The target is an HxlR family transcriptional regulator from Paenibacillus durus.

Target sequence: MKEMIILDSPTRIEECVASVNKVMFIFGGKWSLLVFGQLLNGPQRFNELRRNVGGISTKSLSDILRHFEENEIVSRVVYPTVPVSVEYSLTDKGRDLQSVLMEMGQWGGRWEN

Starting minibinder sequence: SDDEDDEENAPNMTPEYREKRRAYRRLKRELRAKGHATRAERRRLLRLFGEYLEAFFHMVHRVFNQ

Predicted complex (target, then binder):
């Protein structure tokens, strides 16, 4: 494969690059991997997540959860308790990315430096 | 500097990842603004993407396998 083309009519390679870049976009933010990692432990409420990630601001966590929702990685579930409770959990799409990220990390460790 | 939300100190943001992402995004933005890319620019963009991807893999390793 000699060239990657970023044009209006993308090649098969450019489509693959775009798909890989989407994964990096989802998890490339300041706290994204840590938030995702906490949700692998199970559903959590917003303040629970903020405490467990540690050091993250309310705005940053809110932005990441919205970003994950928009990409169908996380779902927000509202329970009709008193008071009302909201939990964030991984979707099936989000859980599927666990093995992908683990393989990326294993490669990264094997070939670091 | 000691800012808790500073991007340079974020757990996901290794120096390598930050640098490679910045380089890739800068060139991509420049080529988009131009509306076209030469063959040499396309090769350079592909090379920068490969470096950015490798840095991302290293970052994932550090975050999950400390």
């Amino acid at each position: 494969m000699k060239e990657m083309i970023i044009l209006d009519s993308p090649t098969r390679i450019e489509e693959c690059v775009a798909s890989v870049n989407k994964v990096m976009f989802i998890f490339g933010g300041k706290w994204s991997l840590l938030v995702f990692g906490q949700l692998l432990n199970g559903p959590q409420r917003f303040n629970e997540l903020r405490r467990n990630v540690g050091g993250i601001s309310t705005k940053s966590l809110s932005d990441i959860l919205r970003h994950f929702e928009e990409n169908e990685i996380v779902s927000r579930v509202v329970y009709p308790t008193v008071p009302v409770s909201v939990e964030y959990s991984l979707t099936d799409k989000g859980r599927d990315l666990q093995s992908v990220l683990m393989e990326m990390g294993q490669w990264g460790g094997r070939w670091e430096n | 500097s000691d800012d808790e939300d500073d991007e340079e100190n974020a757990p996901n943001m290794t120096p390598e990842y930050r640098e490679k992402r910045r380089a890739y995004r800068r060139l991509k933005r420049e080529l988009r603004a131009k509306g076209h890319a030469t063959r040499a620019e396309r090769r350079r963009l592909l090379r920068l993407f490969g470096e950015y991807l490798e840095a991302f893999f290293h970052m994932v390793h550090r975050v999950f396998n400390q």

All structures and binding effects described here come from computational prediction, not from laboratory measurement.

## Design 1

In the M13L/H58V/V60F variant, the predicted interaction with the target is greatly weakened. In the starting binder, loop residue M13 contacts target K30. On helix 3, H58 hydrogen bonds to the backbone of target W111, and V60 sits against target L33, L101 and G105. The variant has no reliable modelled placement. Valine cannot make the side-chain hydrogen bond and phenylalanine may crowd the space beside the glycine, but these effects cannot be separated.

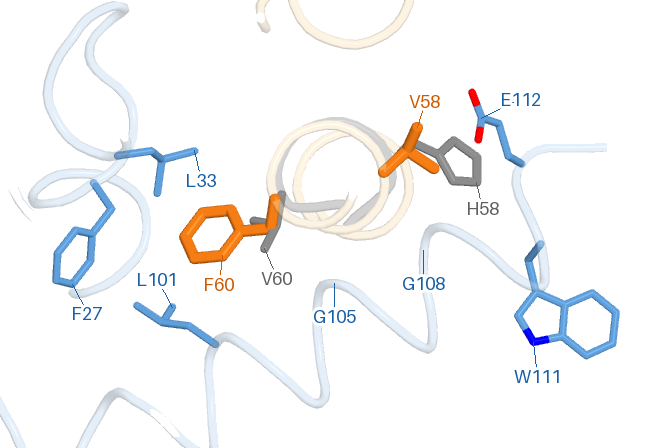
V60F and H58V near target L33, L101, G105 and W111, with old side chains in gray, new ones in orange and target residues in blue. Here and below, any dashes link polar atoms that lie close in one sampled model; only those that persist from model to model count as bonds in the text.

## Design 2

The Y17F/L46A/L53F change is predicted to hurt binding. On binder helix 2, F17 still touches target G28 but lacks the hydroxyl that hydrogen bonded to its backbone. On helix 3, F53 keeps the leucine's contacts with target V20 and M24, and position 46 has no consistent contact before or after. Binder D6 gains a salt bridge to target K30, while binder V63 loses target L34. The missing hydrogen bond is one plausible cost.

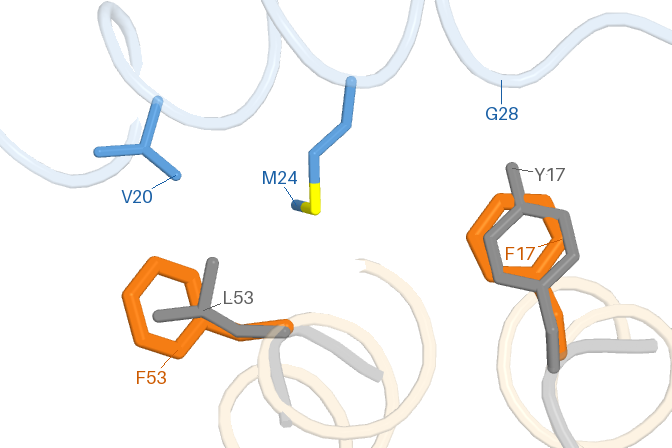
L53F and Y17F with target V20, M24 and G28.

## Design 3

In terms of predicted binding, R42Y/V60A is a step backward from the parent sequence, which is still the starting binder. Position 42, on helix 3, trades target L7 for I5 and E14, hydrogen bonding to the latter. A60 only grazes target L33, L101 and G105, and binder R21 loses its hydrogen bond to the target G28 backbone. Alanine probably underfills the space that valine occupied.

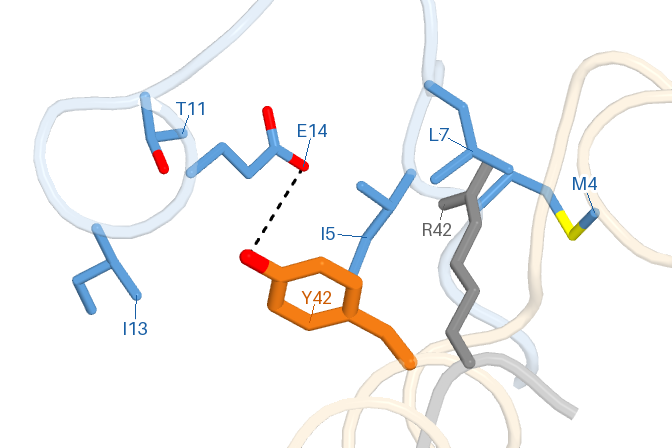
R42Y with target I5, L7 and E14.

## Design 4

In the F56W/H61N variant, the modelled interaction is much weaker, and the binder cannot be placed with confidence. Both substitutions lie on helix 3. In the parent sequence, F56 rests on target M24, F27 and M104, while H61 lies against target G105, G108 and G109 and hydrogen bonds to the G105 backbone. Tryptophan may be too large for the first site, or asparagine too small to cover the second.

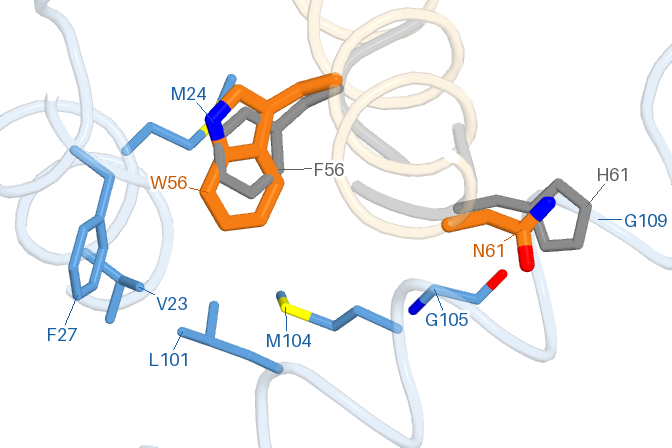
F56W and H61N with target M24, F27, M104, G105 and G109.

## Design 5

The R43H/H61E change seems to hurt predicted binding severely, leaving no dependable model of the complex. Binder R43, on helix 3, has no consistent target contact, which makes H61E the likelier cause. The target's glycines expose a flat stretch of helix that a histidine ring can cover. Glutamate lacks that ring, cannot donate a hydrogen bond to a backbone carbonyl, and brings negative charge near target E112.

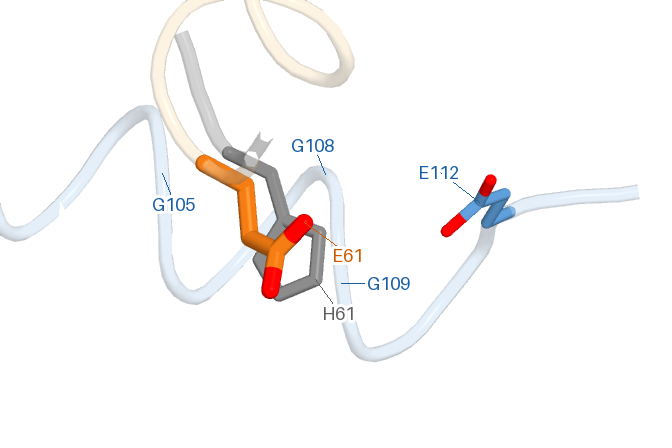
H61E with target G105, G108, G109 and E112.

## Design 6

For predicted binding, E7T/F49L/L53I is neither a gain nor a loss, and the parent sequence is retained. On helix 1, T7 gives up a marginal contact with target K30. On helix 3, F49 spanned target V17, V20, N21 and M24, whereas L49 reaches only V17; I53 keeps V20 and M24. Binder N12 gains a hydrogen bond to the target W31 backbone. This largely nonpolar patch appears to tolerate aliphatic replacements.

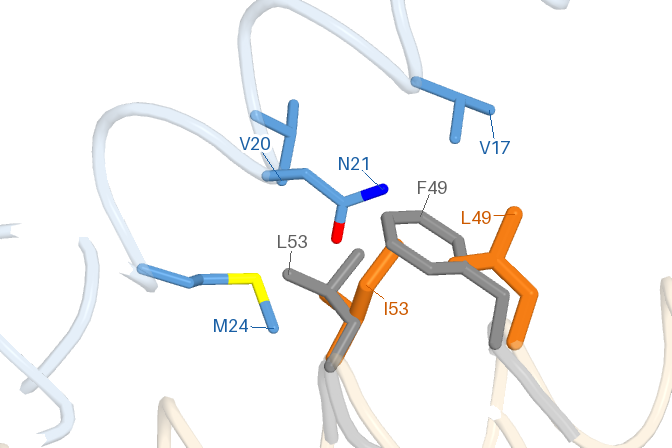
F49L and L53I with target V17, V20, N21 and M24.

## Design 7

In the F57M/H58R variant, the predicted interaction is strengthened. These helix 3 positions keep their partners: M57 contacts target M104 and W107, and R58 contacts target G108 and E112 and hydrogen bonds to the W111 backbone. Binder F56 gains target L101, while binder M59 loosens from target L33. Flexible methionine may settle better against the tryptophan, and arginine may complement the glutamate's charge, although the contacts do not establish either. This design becomes the parent sequence.

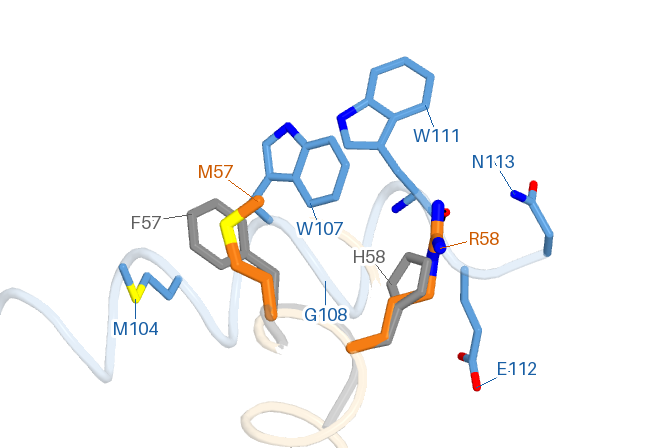
H58R and F57M with target M104, W107, G108, W111 and E112.

## Design 8

The K28M/V63R change is expected to hurt binding substantially. On helix 2, K28 contacted target E3, whereas M28 only brushes target I6. On helix 3, R63 keeps the valine's contacts with target L33 and L34, and binder R42 gains a salt bridge to target E14. Placing a charge against leucines is probably costly, and removing the lysine beside a glutamate may add to the loss.

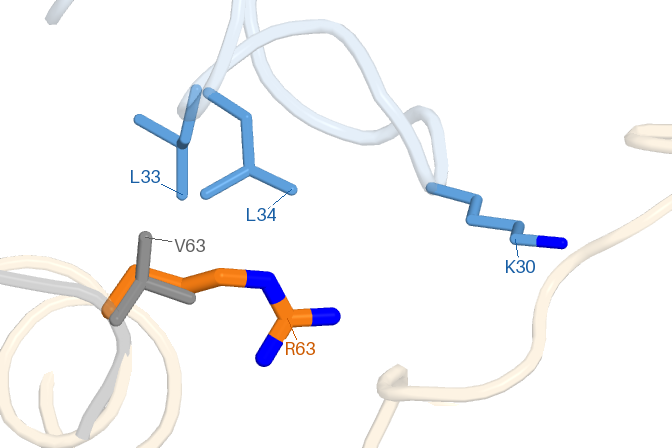
V63R with target K30, L33 and L34.

## Design 9

In modelled binding, E7W/M57L/F64I is a large step backward from the parent sequence. Binder position 7 stays peripheral, moving from target K30 to G28, and L57 still contacts target M104 and W107. At the end of helix 3, position 64 exchanges target L33 for M102, and binder F56 loses target L101. These modest changes do not clearly explain so large a decline.

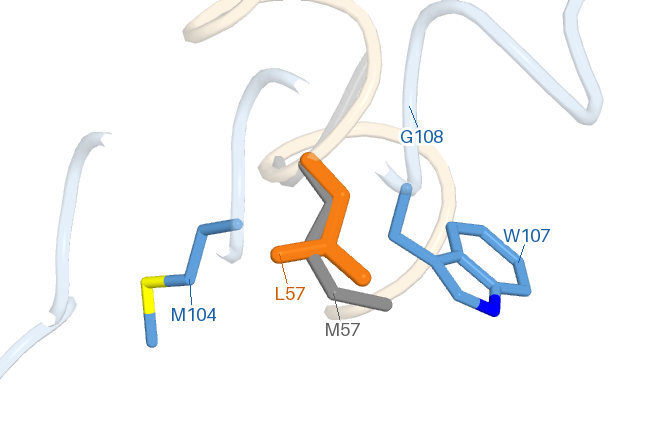
M57L with target M104, W107 and G108.

## Design 10

In the R58L/M59G/V60P variant, the predicted interaction is sharply weakened, and no well-defined binding arrangement emerges. In the parent sequence, R58 bonds to the target W111 backbone, M59 skims target F27 and L33, and V60 contacts target L33 and G105. Leucine removes the hydrogen bond donor, while adjacent glycine and proline are likely to destabilize helix 3, which carries most of the interface.

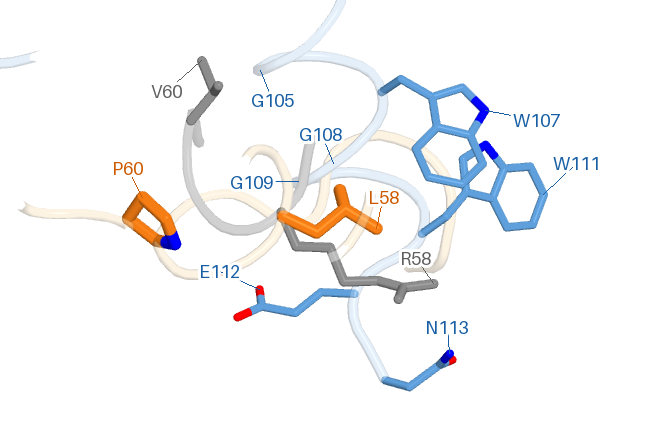
R58L and V60P, with the variant overlaid on the earlier design's pose, near target G105, G108, W111 and E112.

## Design 11

The P11E/N12D/R62D change is predicted to help, and the binder shifts on the target. In the loop after helix 1, P11 contacted target W31 and L34, whereas E11 only grazes target K30. N12 hydrogen bonded to the target G29 backbone; D12 lies against target G29, K30 and W31 and hydrogen bonds to the K30 and W31 backbone, including a main-chain link to K30. Aspartate is well suited to accepting bonds from exposed amides at the start of a helix, which may explain the gain.

On helix 3, D62 replaces a marginal arginine contact with a potentially repulsive approach to target E112. Binder Y52 gains a hydrogen bond to target N21, and binder M59 now contacts target G29 and K30. All three substitutions enter the parent sequence.

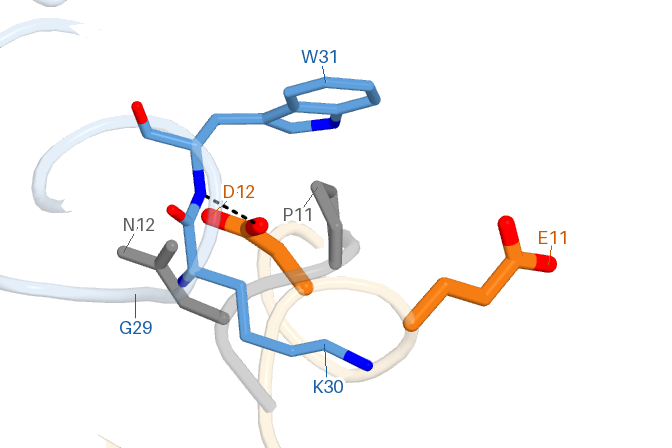
N12D and P11E, with the old binder overlaid on the new pose, beside target G29, K30 and W31.

## Design 12

A37V/F56Y/M57A leaves predicted binding about level with the parent sequence and is not carried forward. Binder loop position 37 remains only lightly in touch with the target's N-terminus. Y56 keeps target M24, F27 and M104 and adds a hydrogen bond to the F27 backbone, but both it and binder V60 lose target L101. A57 still contacts target M104 and W107. The new bond may offset the reduced nonpolar contact.

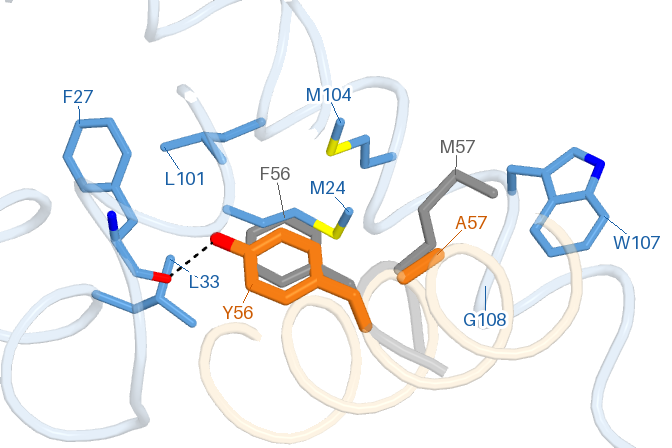
F56Y and M57A with target M24, F27, L101, M104 and W107.

## Design 13

In the A37S/F49N/F56R variant, the computed interaction is far weaker, and the binder's position is uncertain. Binder A37 is peripheral, but F49 covers target V17, V20, N21 and M24, and F56 covers target M24, F27, L101 and M104. Replacing both rings with polar or charged groups probably removes much of the hydrophobic center of the interface.

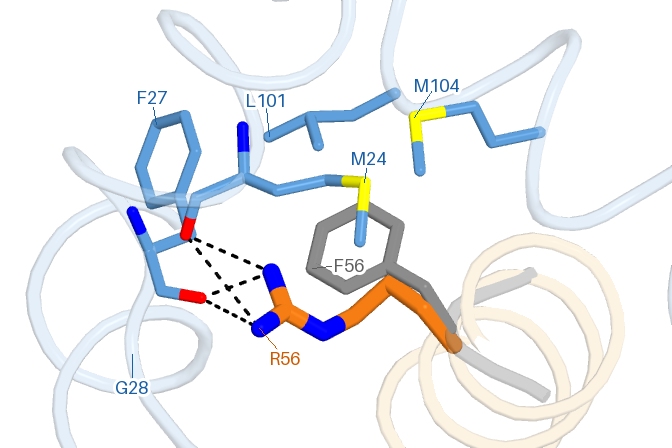
F56R with target M24, F27, L101 and M104.

## Design 14

The E11P/D12N/R39P change seems to hurt predicted binding. It restores the binder's original loop residues, and P11 regains target W31. N12 keeps the main-chain link to target K30 but lacks the aspartate's other backbone hydrogen bonds, and binder Y52 loses its bond to target N21. This supports a role for D12, although P39 also removes a faint contact with target E3 and could disturb the start of helix 3.

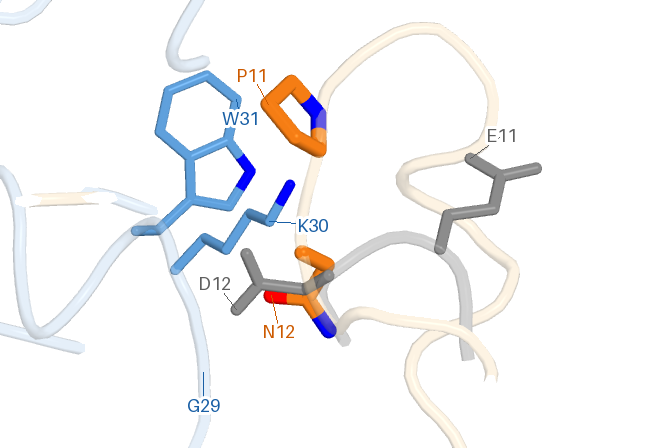
D12N and E11P with target G29, K30 and W31.

## Design 15

In terms of predicted binding, E54Y/F56I falls far behind the parent sequence, with no trustworthy placement on the target. Binder E54 ordinarily lies against target W107, where tyrosine adds bulk. Isoleucine at 56 is hydrophobic, but it is shorter than phenylalanine and may fail to span target M24, F27, L101 and M104. Either substitution could be responsible.

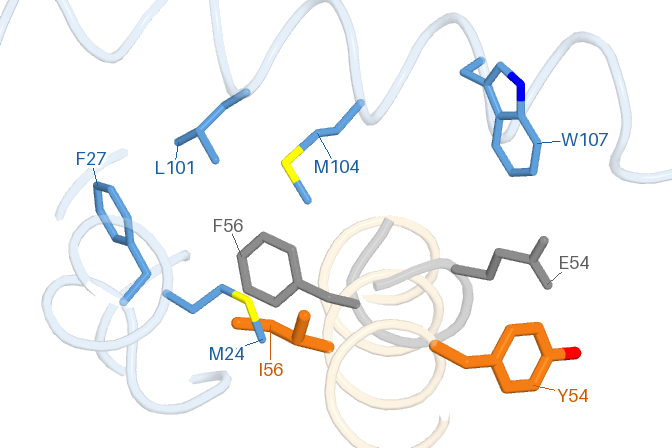
F56I and E54Y with target M24, F27, L101, M104 and W107.

## Design 16

In the F49Q/M57F variant, the modelled interaction is weakened. Q49 hydrogen bonds to target N21 but gives up the ring's contacts with target V17, V20 and M24. Binder Y52 loses its own bond to that asparagine, and binder L46 loses target I13. F57 keeps target M104 and W107. Lost nonpolar coverage at 49 is a likely cost, though the return to phenylalanine at 57 may contribute.

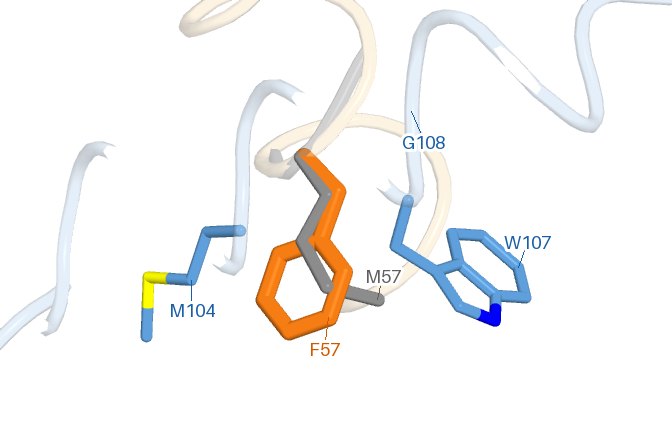
M57F with target M104, W107 and G108.

## Design 17

The R32K/R42E/L46F change seems to do little to predicted binding, so the parent sequence stands. On helices 2 and 3, K32 and E42 give up marginal contacts with target L7 and E14, respectively. F46 contacts target I13 as the leucine did, and binder Y24 replaces Y52 in hydrogen bonding to target N21. This edge of the interface appears permissive.

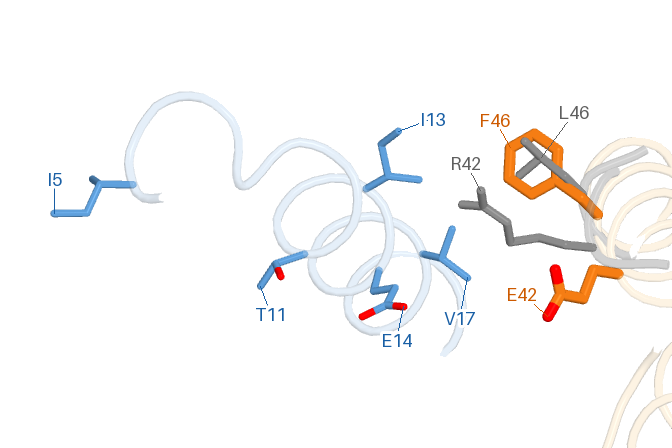
L46F and R42E with target I13, E14 and V17.

## Design 18

For predicted binding, R39S/M57H is a step backward from the parent sequence. S39 loses a faint contact with target E3, while H57 retains target M104 and W107. Binder M59 and F64 gain target L33 and L101, respectively, so the contacts do not account for the decline. Polar histidine may suit this nonpolar site less well than methionine.

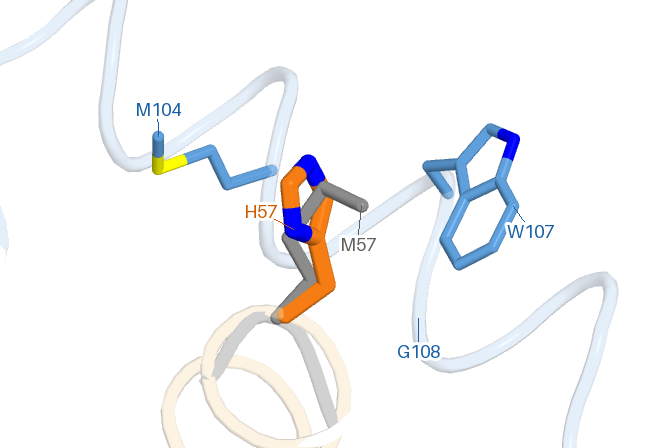
M57H with target M104, W107 and G108.

## Final design and target preferences

The best sequence is design 11, which carries P11E/N12D/F57M/H58R/R62D. It is predicted to bind far better than the starting binder, with a confidently modelled interface.

Final sequence: SDDEDDEENAEDMTPEYREKRRAYRRLKRELRAKGHATRAERRRLLRLFGEYLEAFMRMVHDVFNQ

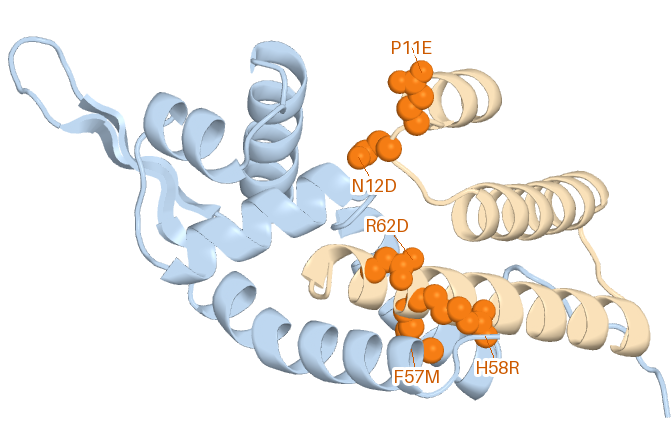
The whole final complex, with the target in pale blue, the binder in pale orange and side chains that differ from the start as orange spheres.

Because substitutions were tested in groups, the preferences at individual positions are inferences. The predictions favor an intact binder helix 3 with a hydrophobic face. Position 56 appears to need phenylalanine or tyrosine against target M24, F27 and M104. Positions 49 and 53 suit nonpolar residues over target V17, V20 and M24, with leucine and isoleucine tolerated, respectively. Methionine is favored at 57 beside target M104 and W107, although alanine is tolerated alongside Y56. Valine suits both 60, near target L33, L101 and G105, and 63, near target L33 and L34.

The favored polar contacts are largely to the target's backbone: binder D12 to K30 and W31, binder R58 to W111, and binder H61 to G105 on the glycine-rich helix face. Binder positions 32, 42 and 46 appear more permissive.

The predictions argue against polar residues at 49, tryptophan, isoleucine or arginine at 56, and aliphatic residues at 58. They also disfavor resizing V60, replacing H61, placing a charge at 63, and introducing glycine or proline into the contacting stretch of helix 3.